# Side-chain changes in a nanobody designed against a DUF177 domain-containing protein

Target, a DUF177 domain-containing protein from Porphyromonas: MSHGGHYTIHFKGLPQGVSTEDFVADSAFLESRPTFDLSGGPVACAIRIDRVGDTFDLQLTLSGSVETHCDRCLAPLEMRVDMTQHLVVKLGNQYEEVSDEEIIVPHHSPSLDCADLIYDLIVLSLPISRMHPDGACAEDMQAILDDLDPTAEGEKDGRWAKLDALRDSLQQEKDK

Starting nanobody, numbered sequentially along the chain: EVQLVESGGGLVQAGGSLRLSCVASGIDVEKSFMAWYRQPPGNERDWVATILRDVEIYADSVKGRFTVSRDNAKNTLYLQMNSLEPEDTATYYCWDGINQIWGQGTLVTVSS

Structure prediction before any mutation:
């Protein structure tokens, strides 16, 4: 059971077959990792562990929402977190991330701190572009771009589309 | 085998209330990670609410109007829906996140 932000699974004591761990990523958890500008929550995480011998098949399921800021208008933006991920954990001589879907933990300390994994799954569940839906931030952008001409409202979608296309084009040229 | 059976859907006027039930077998609702989803006609399935232990999480579109709850004696998950709007018209599904099991759904129609 997660309490006070501890997110560690201890594999040695788990029974053969299915067991469950759960964690809650609250605002303190999200804000303690400022790299991706996430706050809000909570995000519920359930981990189904199916143990066969010393192989542990984990299914991590995340459900909830987070808060960030729109990449275009910088206003608050809530985003849904809805993610299921599989991970195999095996016992071995030393810690190794074999792949995105397989980790080895050492026999002598058979545990996994899931905090960074849970955070990474939250980030992975979000779109690369963090923007309000088409036209939803037009009121703030409209006020900045066109505060002297209220008749431009009918052209709002076209102006946003052109700005988005330019931004995407410039980003693609940079990424070459 | 895990089974989830939803009930309580029907036709209701805008502004009205309904309570949906999801009776579970093969799992213990008290210890579960469960959610409600809905599928409006012609649209994809949308998340409504999640419950894990005492943590309740709601989509923005239903916050303040919908409440998820459990009755452990009846092994049942509820969704209390108040202040219903025509946009709430959908088939509502109960979901077990641990076993990845869906119920068959119950139709809610909100007339204007």
């Amino acid at each position: 059971m997660s309490h006070g932000g501890h997110y560690t699974i201890h594999f040695k004591g788990l029974p053969q077959g299915v067991s469950t761990e759960d964690f809650v990523a609250d605002s303190a958890f999200l804000e303690s990792r400022p790299t991706f500008d996430l706050s809000g929550g909570p995000v519920a995480c359930a981990i189904r562990i199916d143990r066969v011998g010393d192989t542990f098949d984990l299914q991590l399921t995340l459900s909830g929402s987070v808060e960030t800021h729109c990449d275009r208008c910088l206003a608050p933006l809530e985003m849904r977190v809805d993610m299921t991920q599989h991970l195999v954990v095996k016992l071995g001589n030393q810690y190794e991330e074999v792949s995105d879907e397989e980790i080895i933990v050492p026999h002598h300390s058979p545990s996994l701190d899931c905090a960074d994994l849970i955070y990474d799954l939250i980030v992975l569940s979000l779109p690369i572009s963090r923007m309000h839906p088409d036209g939803a931030c037009a009121e703030d952008m409209q006020a900045i771009l066109d505060d002297l001409d209220p008749t431009a409202e009918g052209e709002k979608d076209g102006r946003w589309a052109k700005l988005d296309a330019l931004r995407d084009s410039l980003q693609q040229e940079k990424d070459k | 085998e895990v089974q989830l059976v939803e009930s309580g859907g029907g036709l209701v006027q805008a502004g009205g209330s309904l309570r949906l039930s999801c009776v579970a077998s093969g799992i213990d609702v008290e210890k579960s990670f469960m959610a409600w989803y809905r599928q409006p006609p012609g649209n994809e399935r949308d998340w409504v609410a999640t419950i894990l232990r005492d943590v309740e999480i709601y989509a923005d579109s239903v916050k303040g109007r919908f409440t998820v709850s459990r009755d452990n004696a009846k092994n049942t998950l509820y969704l209390q829906m108040n202040s219903l709007e025509p946009e709430d018209t959908a088939t509502y599904y109960c979901w077990d996140g641990i076993n990845q099991i869906w119920g068959q759904g119950t139709l809610v129609t909100v007339s204007s």

All structures and binding effects were predicted rather than measured, and experiments might show otherwise.

## 1. Thr50→Ile/Asn99→Asp

When Thr50→Ile/Asn99→Asp was introduced into the starting design, the initial baseline, predicted binding declined sharply. Thr50 in CDR2 had hydrogen-bonded to target Ser63, which an isoleucine side chain cannot do, while Asn99 in CDR3 had only grazed target Arg48. The lost hydroxyl was a plausible cause, but the mutant could not be placed reliably and neither change was tested alone.

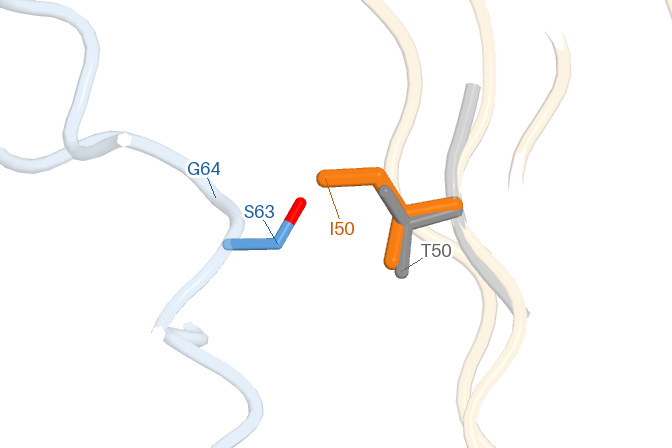
Thr50→Ile overlaid on the baseline pose, with the old side chain gray, the new one orange, and target Ser63 and Gly64 blue. Here and below, any dashes link polar atoms that lie close in one sampled model; the text goes by what most predictions agree on, which may be fewer bonds.

## 2. Leu52→Lys

In this binder, Leu52→Lys greatly reduced predicted binding. Leu52 in CDR2 had rested against target Asp22 and Ala44. Although lysine could in principle pair with the aspartate, no dependable complex emerged, suggesting that leucine's nonpolar packing mattered more than a complementary charge.

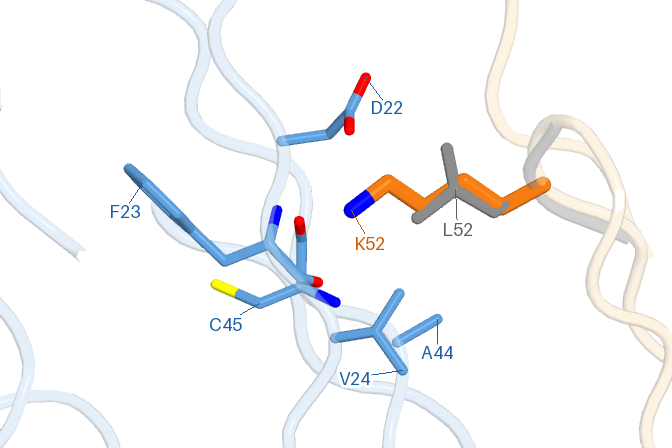
Leu52→Lys overlaid near target Asp22, Val24 and Ala44.

## 3. Thr50→Tyr/Leu52→Tyr

Thr50→Tyr/Leu52→Tyr was predicted to be a major setback. Two large rings replaced the smaller side chains that had met target Ser63, Asp22 and Ala44. They may have crowded the target's strands, though the mutant's position was too uncertain to show this.

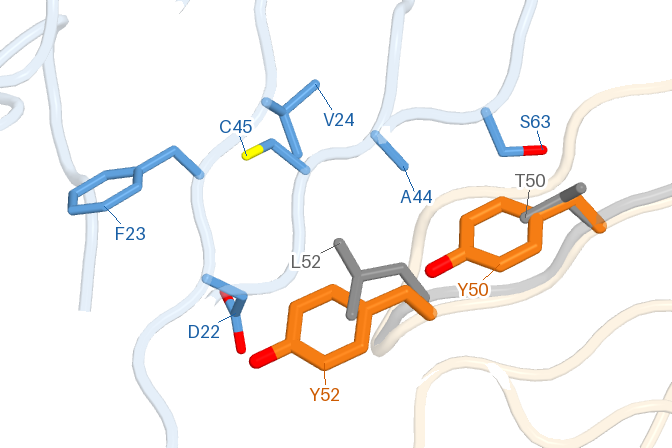
Thr50→Tyr/Leu52→Tyr overlaid near target Asp22, Ala44 and Ser63.

## 4. Phe33→Leu/Gly97→Tyr

Swapped into the baseline, Phe33→Leu/Gly97→Tyr severely impaired modelled binding and left no well-defined complex. Phe33 in CDR1 had covered target Ala44, Ala46, Thr61 and Ser63, and Gly97 in CDR3 had made a backbone hydrogen bond to target Thr61. Either shrinking the first residue or adding bulk to the closely apposed glycine could have disturbed the fit.

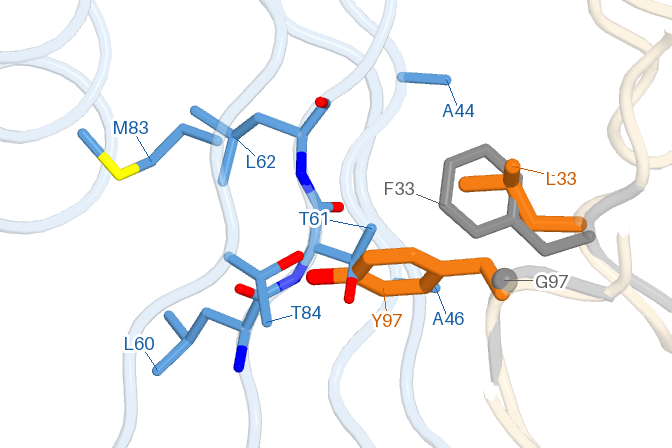
Phe33→Leu/Gly97→Tyr overlaid near target Ala44, Ala46, Thr61 and Thr84.

## 5. Leu52→Trp/Gln100→Tyr

The Leu52→Trp/Gln100→Tyr mutant, set against the baseline, was a much weaker predicted binder. Aromatic bulk replaced both the leucine beside target Asp22 and Ala44 and the CDR3 glutamine that had hydrogen-bonded to target Thr61. The new contacts could not be assigned, and this mutant did not separate the two effects.

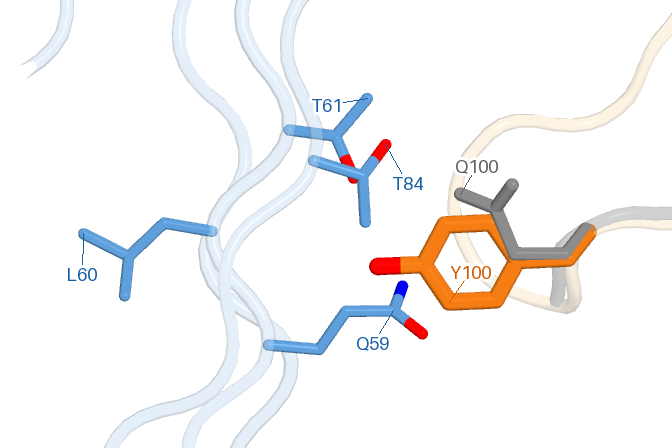
Gln100→Tyr overlaid near target Gln59, Thr61 and Thr84.

## 6. Arg53→Phe/Ile57→Ser

When Arg53→Phe/Ile57→Ser was introduced, computed binding fell steeply. In CDR2, Arg53 had formed a salt bridge with target Asp22, and Ile57 had lain across target Pro42, Val43, Ala44 and Gly64. No reliable arrangement was found, perhaps because phenylalanine lacks the charge and serine offers little nonpolar surface.

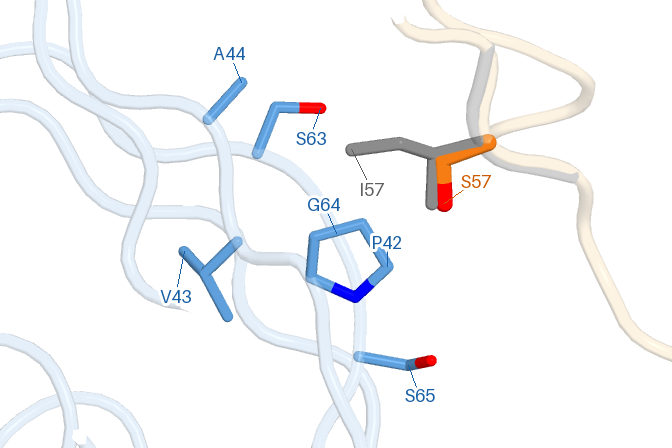
Ile57→Ser overlaid near target Pro42, Val43, Ala44 and Gly64.

## 7. Leu52→Arg/Ile57→Thr

In this nanobody, Leu52→Arg/Ile57→Thr strongly reduced expected binding and left the docking uncertain. Both original side chains had touched target Ala44. Making one charged and the other smaller and more polar probably weakened the hydrophobic cover over that part of the strand.

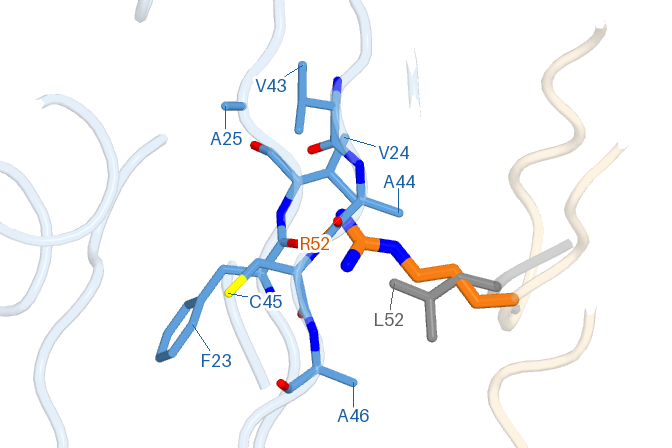
Leu52→Arg overlaid near target Val24, Ala44 and Cys45.

## 8. Gln100→Tyr

Gln100→Tyr alone was predicted to be a large setback. The tyrosine kept a hydrogen bond to target Thr61 and added contact with target Gln59, but binder Ile98 lost its backbone hydrogen bond to that glutamine. The ring apparently gained packing at the expense of the neighbouring loop's fit. This change could by itself have accounted for mutant 5.

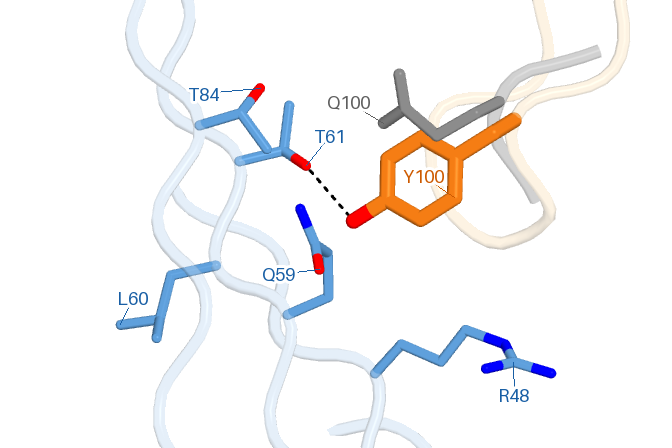
Gln100→Tyr with target Arg48, Gln59, Thr61 and Thr84.

## 9. Glu56→Thr

Swapped into the baseline, Glu56→Thr boosted predicted binding. Neither residue at this CDR2 position touched the target consistently, so the contacts did not explain the gain. An indirect effect on loop shape or charge was possible. This mutant replaced the starting design as the baseline.

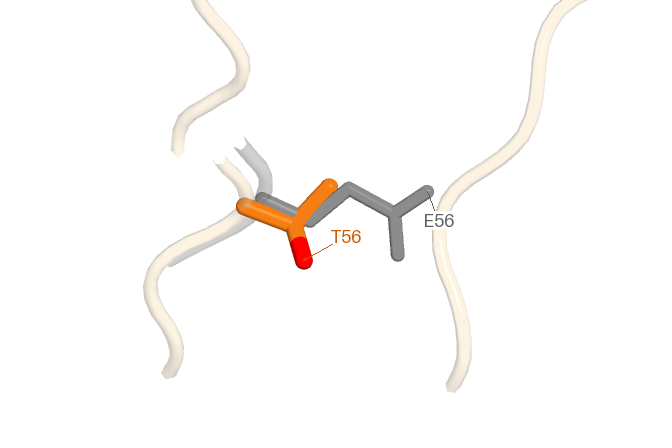
Glu56→Thr, with no target residue near enough to be drawn.

## 10. Phe33→Trp/Leu52→Phe

Set against the new baseline, the Phe33→Trp/Leu52→Phe mutant was a far weaker binder in the prediction, with no trustworthy placement. Both positions had contacted target Ala44, and both stayed hydrophobic while growing larger. This suggested that the surface required a particular size and shape as well as nonpolar character.

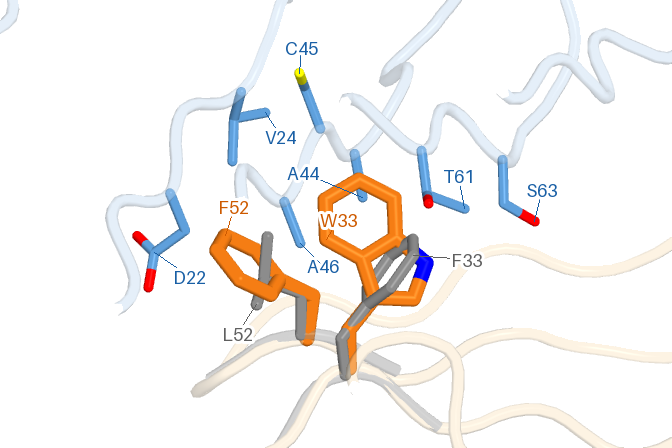
Phe33→Trp/Leu52→Phe overlaid near target Asp22, Ala44, Ala46 and Ser63.

## 11. Phe33→Tyr/Arg53→Leu

When Phe33→Tyr/Arg53→Leu entered the baseline, modelled binding dropped sharply. Leucine could not preserve the salt bridge to target Asp22, and tyrosine added a hydroxyl to a ring that had faced target Ala44 and Ala46. Either might have been costly, but the complex was too poorly defined to tell.

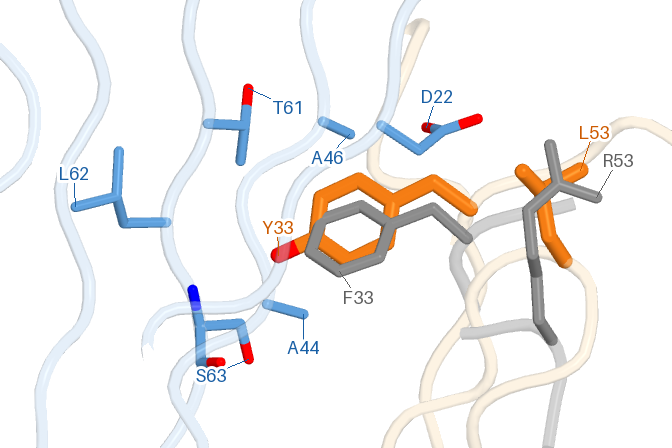
Phe33→Tyr/Arg53→Leu with target Asp22, Ala44, Ala46 and Thr61.

## 12. Arg53→Lys/Ile57→Met

In this binder, Arg53→Lys/Ile57→Met greatly lowered predicted binding. Lys53 retained the salt bridge to target Asp22, and Met57 still met target Pro42, Val43 and Ala44, though no longer Gly64. Elsewhere, binder Tyr37 lost a hydrogen bond to target Arg80, binder Lys63 lost its salt bridge to target Glu78, and binder Asp60 came near the like-charged target Glu67. Even conservative changes thus seemed able to disturb the wider interface.

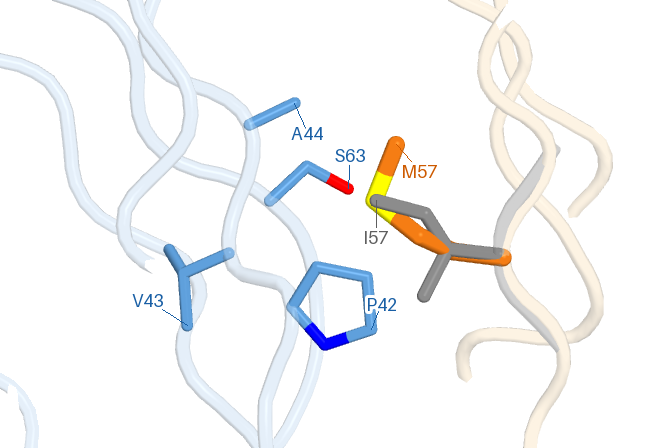
Ile57→Met near target Pro42, Val43 and Ala44, with the baseline overlaid on the mutant's pose.

## 13. Leu52→Pro

Leu52→Pro was computed to be a severe setback, and no convincing complex was obtained. Proline restricts the backbone and lacks leucine's reach, so it may have both distorted CDR2 and given up the packing against target Asp22 and Ala44.

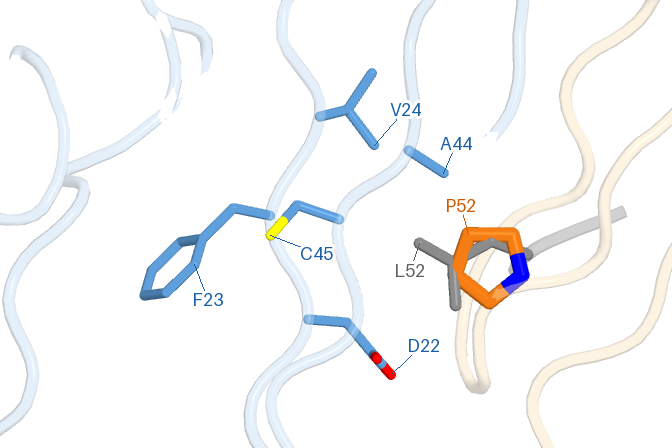
Leu52→Pro with target Asp22, Val24 and Ala44.

## 14. Phe33→Tyr/Thr50→Leu

Placed in the baseline, Phe33→Tyr/Thr50→Leu heavily impaired predicted binding and left the interface unresolved. Both original residues had touched target Ser63, and leucine could not replace threonine's hydrogen bond to it. Every replacement of Thr50 had fared poorly, although always alongside another change.

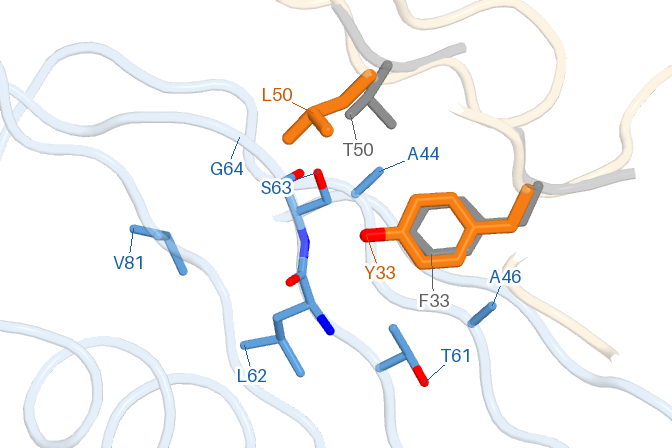
Phe33→Tyr/Thr50→Leu overlaid near target Ala44, Thr61, Ser63 and Gly64.

## 15. Lys31→Asp/Phe33→Leu

The Lys31→Asp/Phe33→Leu mutant was a stronger predicted binder than the baseline and was carried forward. Position 31 in CDR1 made no persistent contact before or after, while Leu33 kept target Ala44, Ala46 and Ser63 but released Thr61. Binder Trp47 gained contact with target Ser65 and binder Ile98 with target Ala46, and the backbone bond from binder Gly97 to target Thr61, seen in the starting design, returned. Binder Lys63 and Gln100 lost their bonds to target Glu78 and Thr61, respectively.

The smaller leucine may have let its neighbours settle closer, but neither change could be credited alone. Its acceptance here pointed to Gly97→Tyr as the likelier problem in mutant 4.

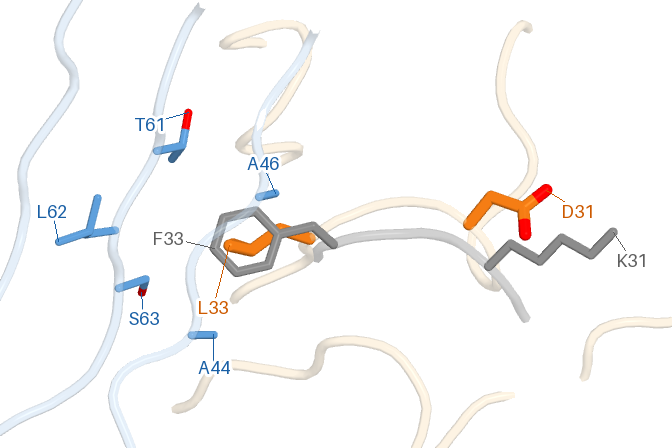
Lys31→Asp/Phe33→Leu with target Ala44, Ala46, Thr61 and Ser63.

## 16. Leu33→Ile/Asp54→Leu

When Leu33→Ile/Asp54→Leu was introduced into this baseline, predicted binding declined steeply and the orientation became uncertain. Isoleucine branches nearer the backbone and may have fitted less well against target Ala44, Ala46 and Ser63. Binder Asp54 had no lasting target contact but might have supported the CDR2 turn, so the cause remained open.

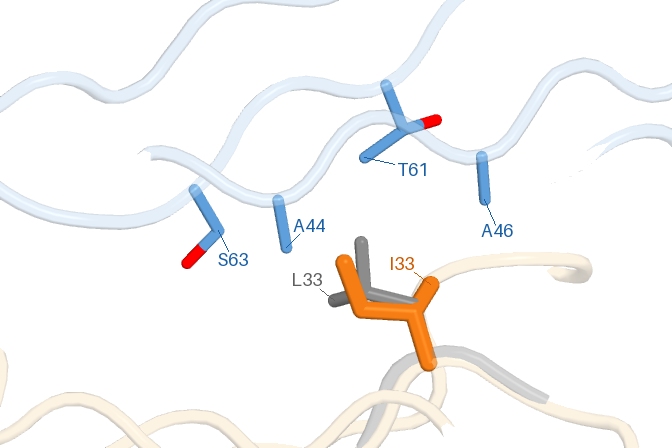
Leu33→Ile overlaid near target Ala44, Ala46, Thr61 and Ser63.

## Final design and target preferences

The best design carried Lys31→Asp/Phe33→Leu/Glu56→Thr and was predicted to bind far better than the starting nanobody, with a confidently modelled interface.

Final sequence: EVQLVESGGGLVQAGGSLRLSCVASGIDVEDSLMAWYRQPPGNERDWVATILRDVTIYADSVKGRFTVSRDNAKNTLYLQMNSLEPEDTATYYCWDGINQIWGQGTLVTVSS

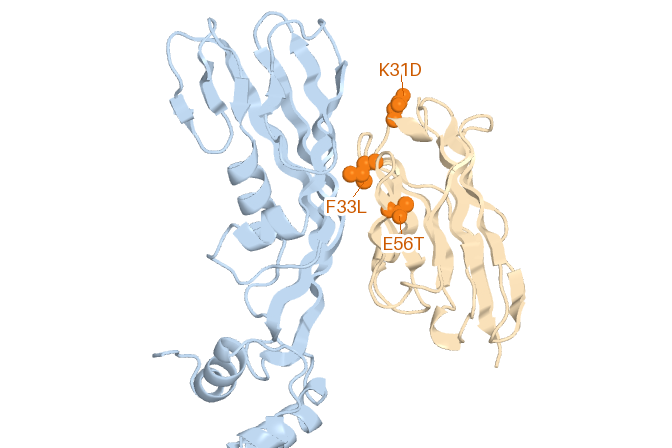
The final complex, with the target pale blue, the binder pale orange and the changed side chains as orange spheres.

The predictions favored medium-sized aliphatic side chains over the small residues of the target's strands, with binder Leu33, Leu52 and Ile57 gathered around target Ala44. Beside them, they favored a small hydroxyl at Thr50 for target Ser63 and a positive Arg53 for target Asp22. In the framework, Trp47 covered target Gly64, Ser65 and Arg80, and Asp60 made a backbone hydrogen bond to target Glu78 despite their like charges. In CDR3, Gly97 and Ile98 made backbone bonds to target Thr61 and Gln59, Trp95 and Ile98 supplied packing, and Gln100 hydrogen-bonded to target Thr84. Binder Trp47, Asp60, Trp95 and Ile98 were never varied, so their roles rested on the structure alone.

The predictions argued most directly against lysine or proline at binder position 52 and tyrosine at 100. Paired changes also cautioned against added bulk at 33, 50, 52 or 97 and against replacing Arg53 or Ile57, even conservatively. The favored designs kept the contacting CDR2 residues intact, and both gains included a change at a position outside the steady interface.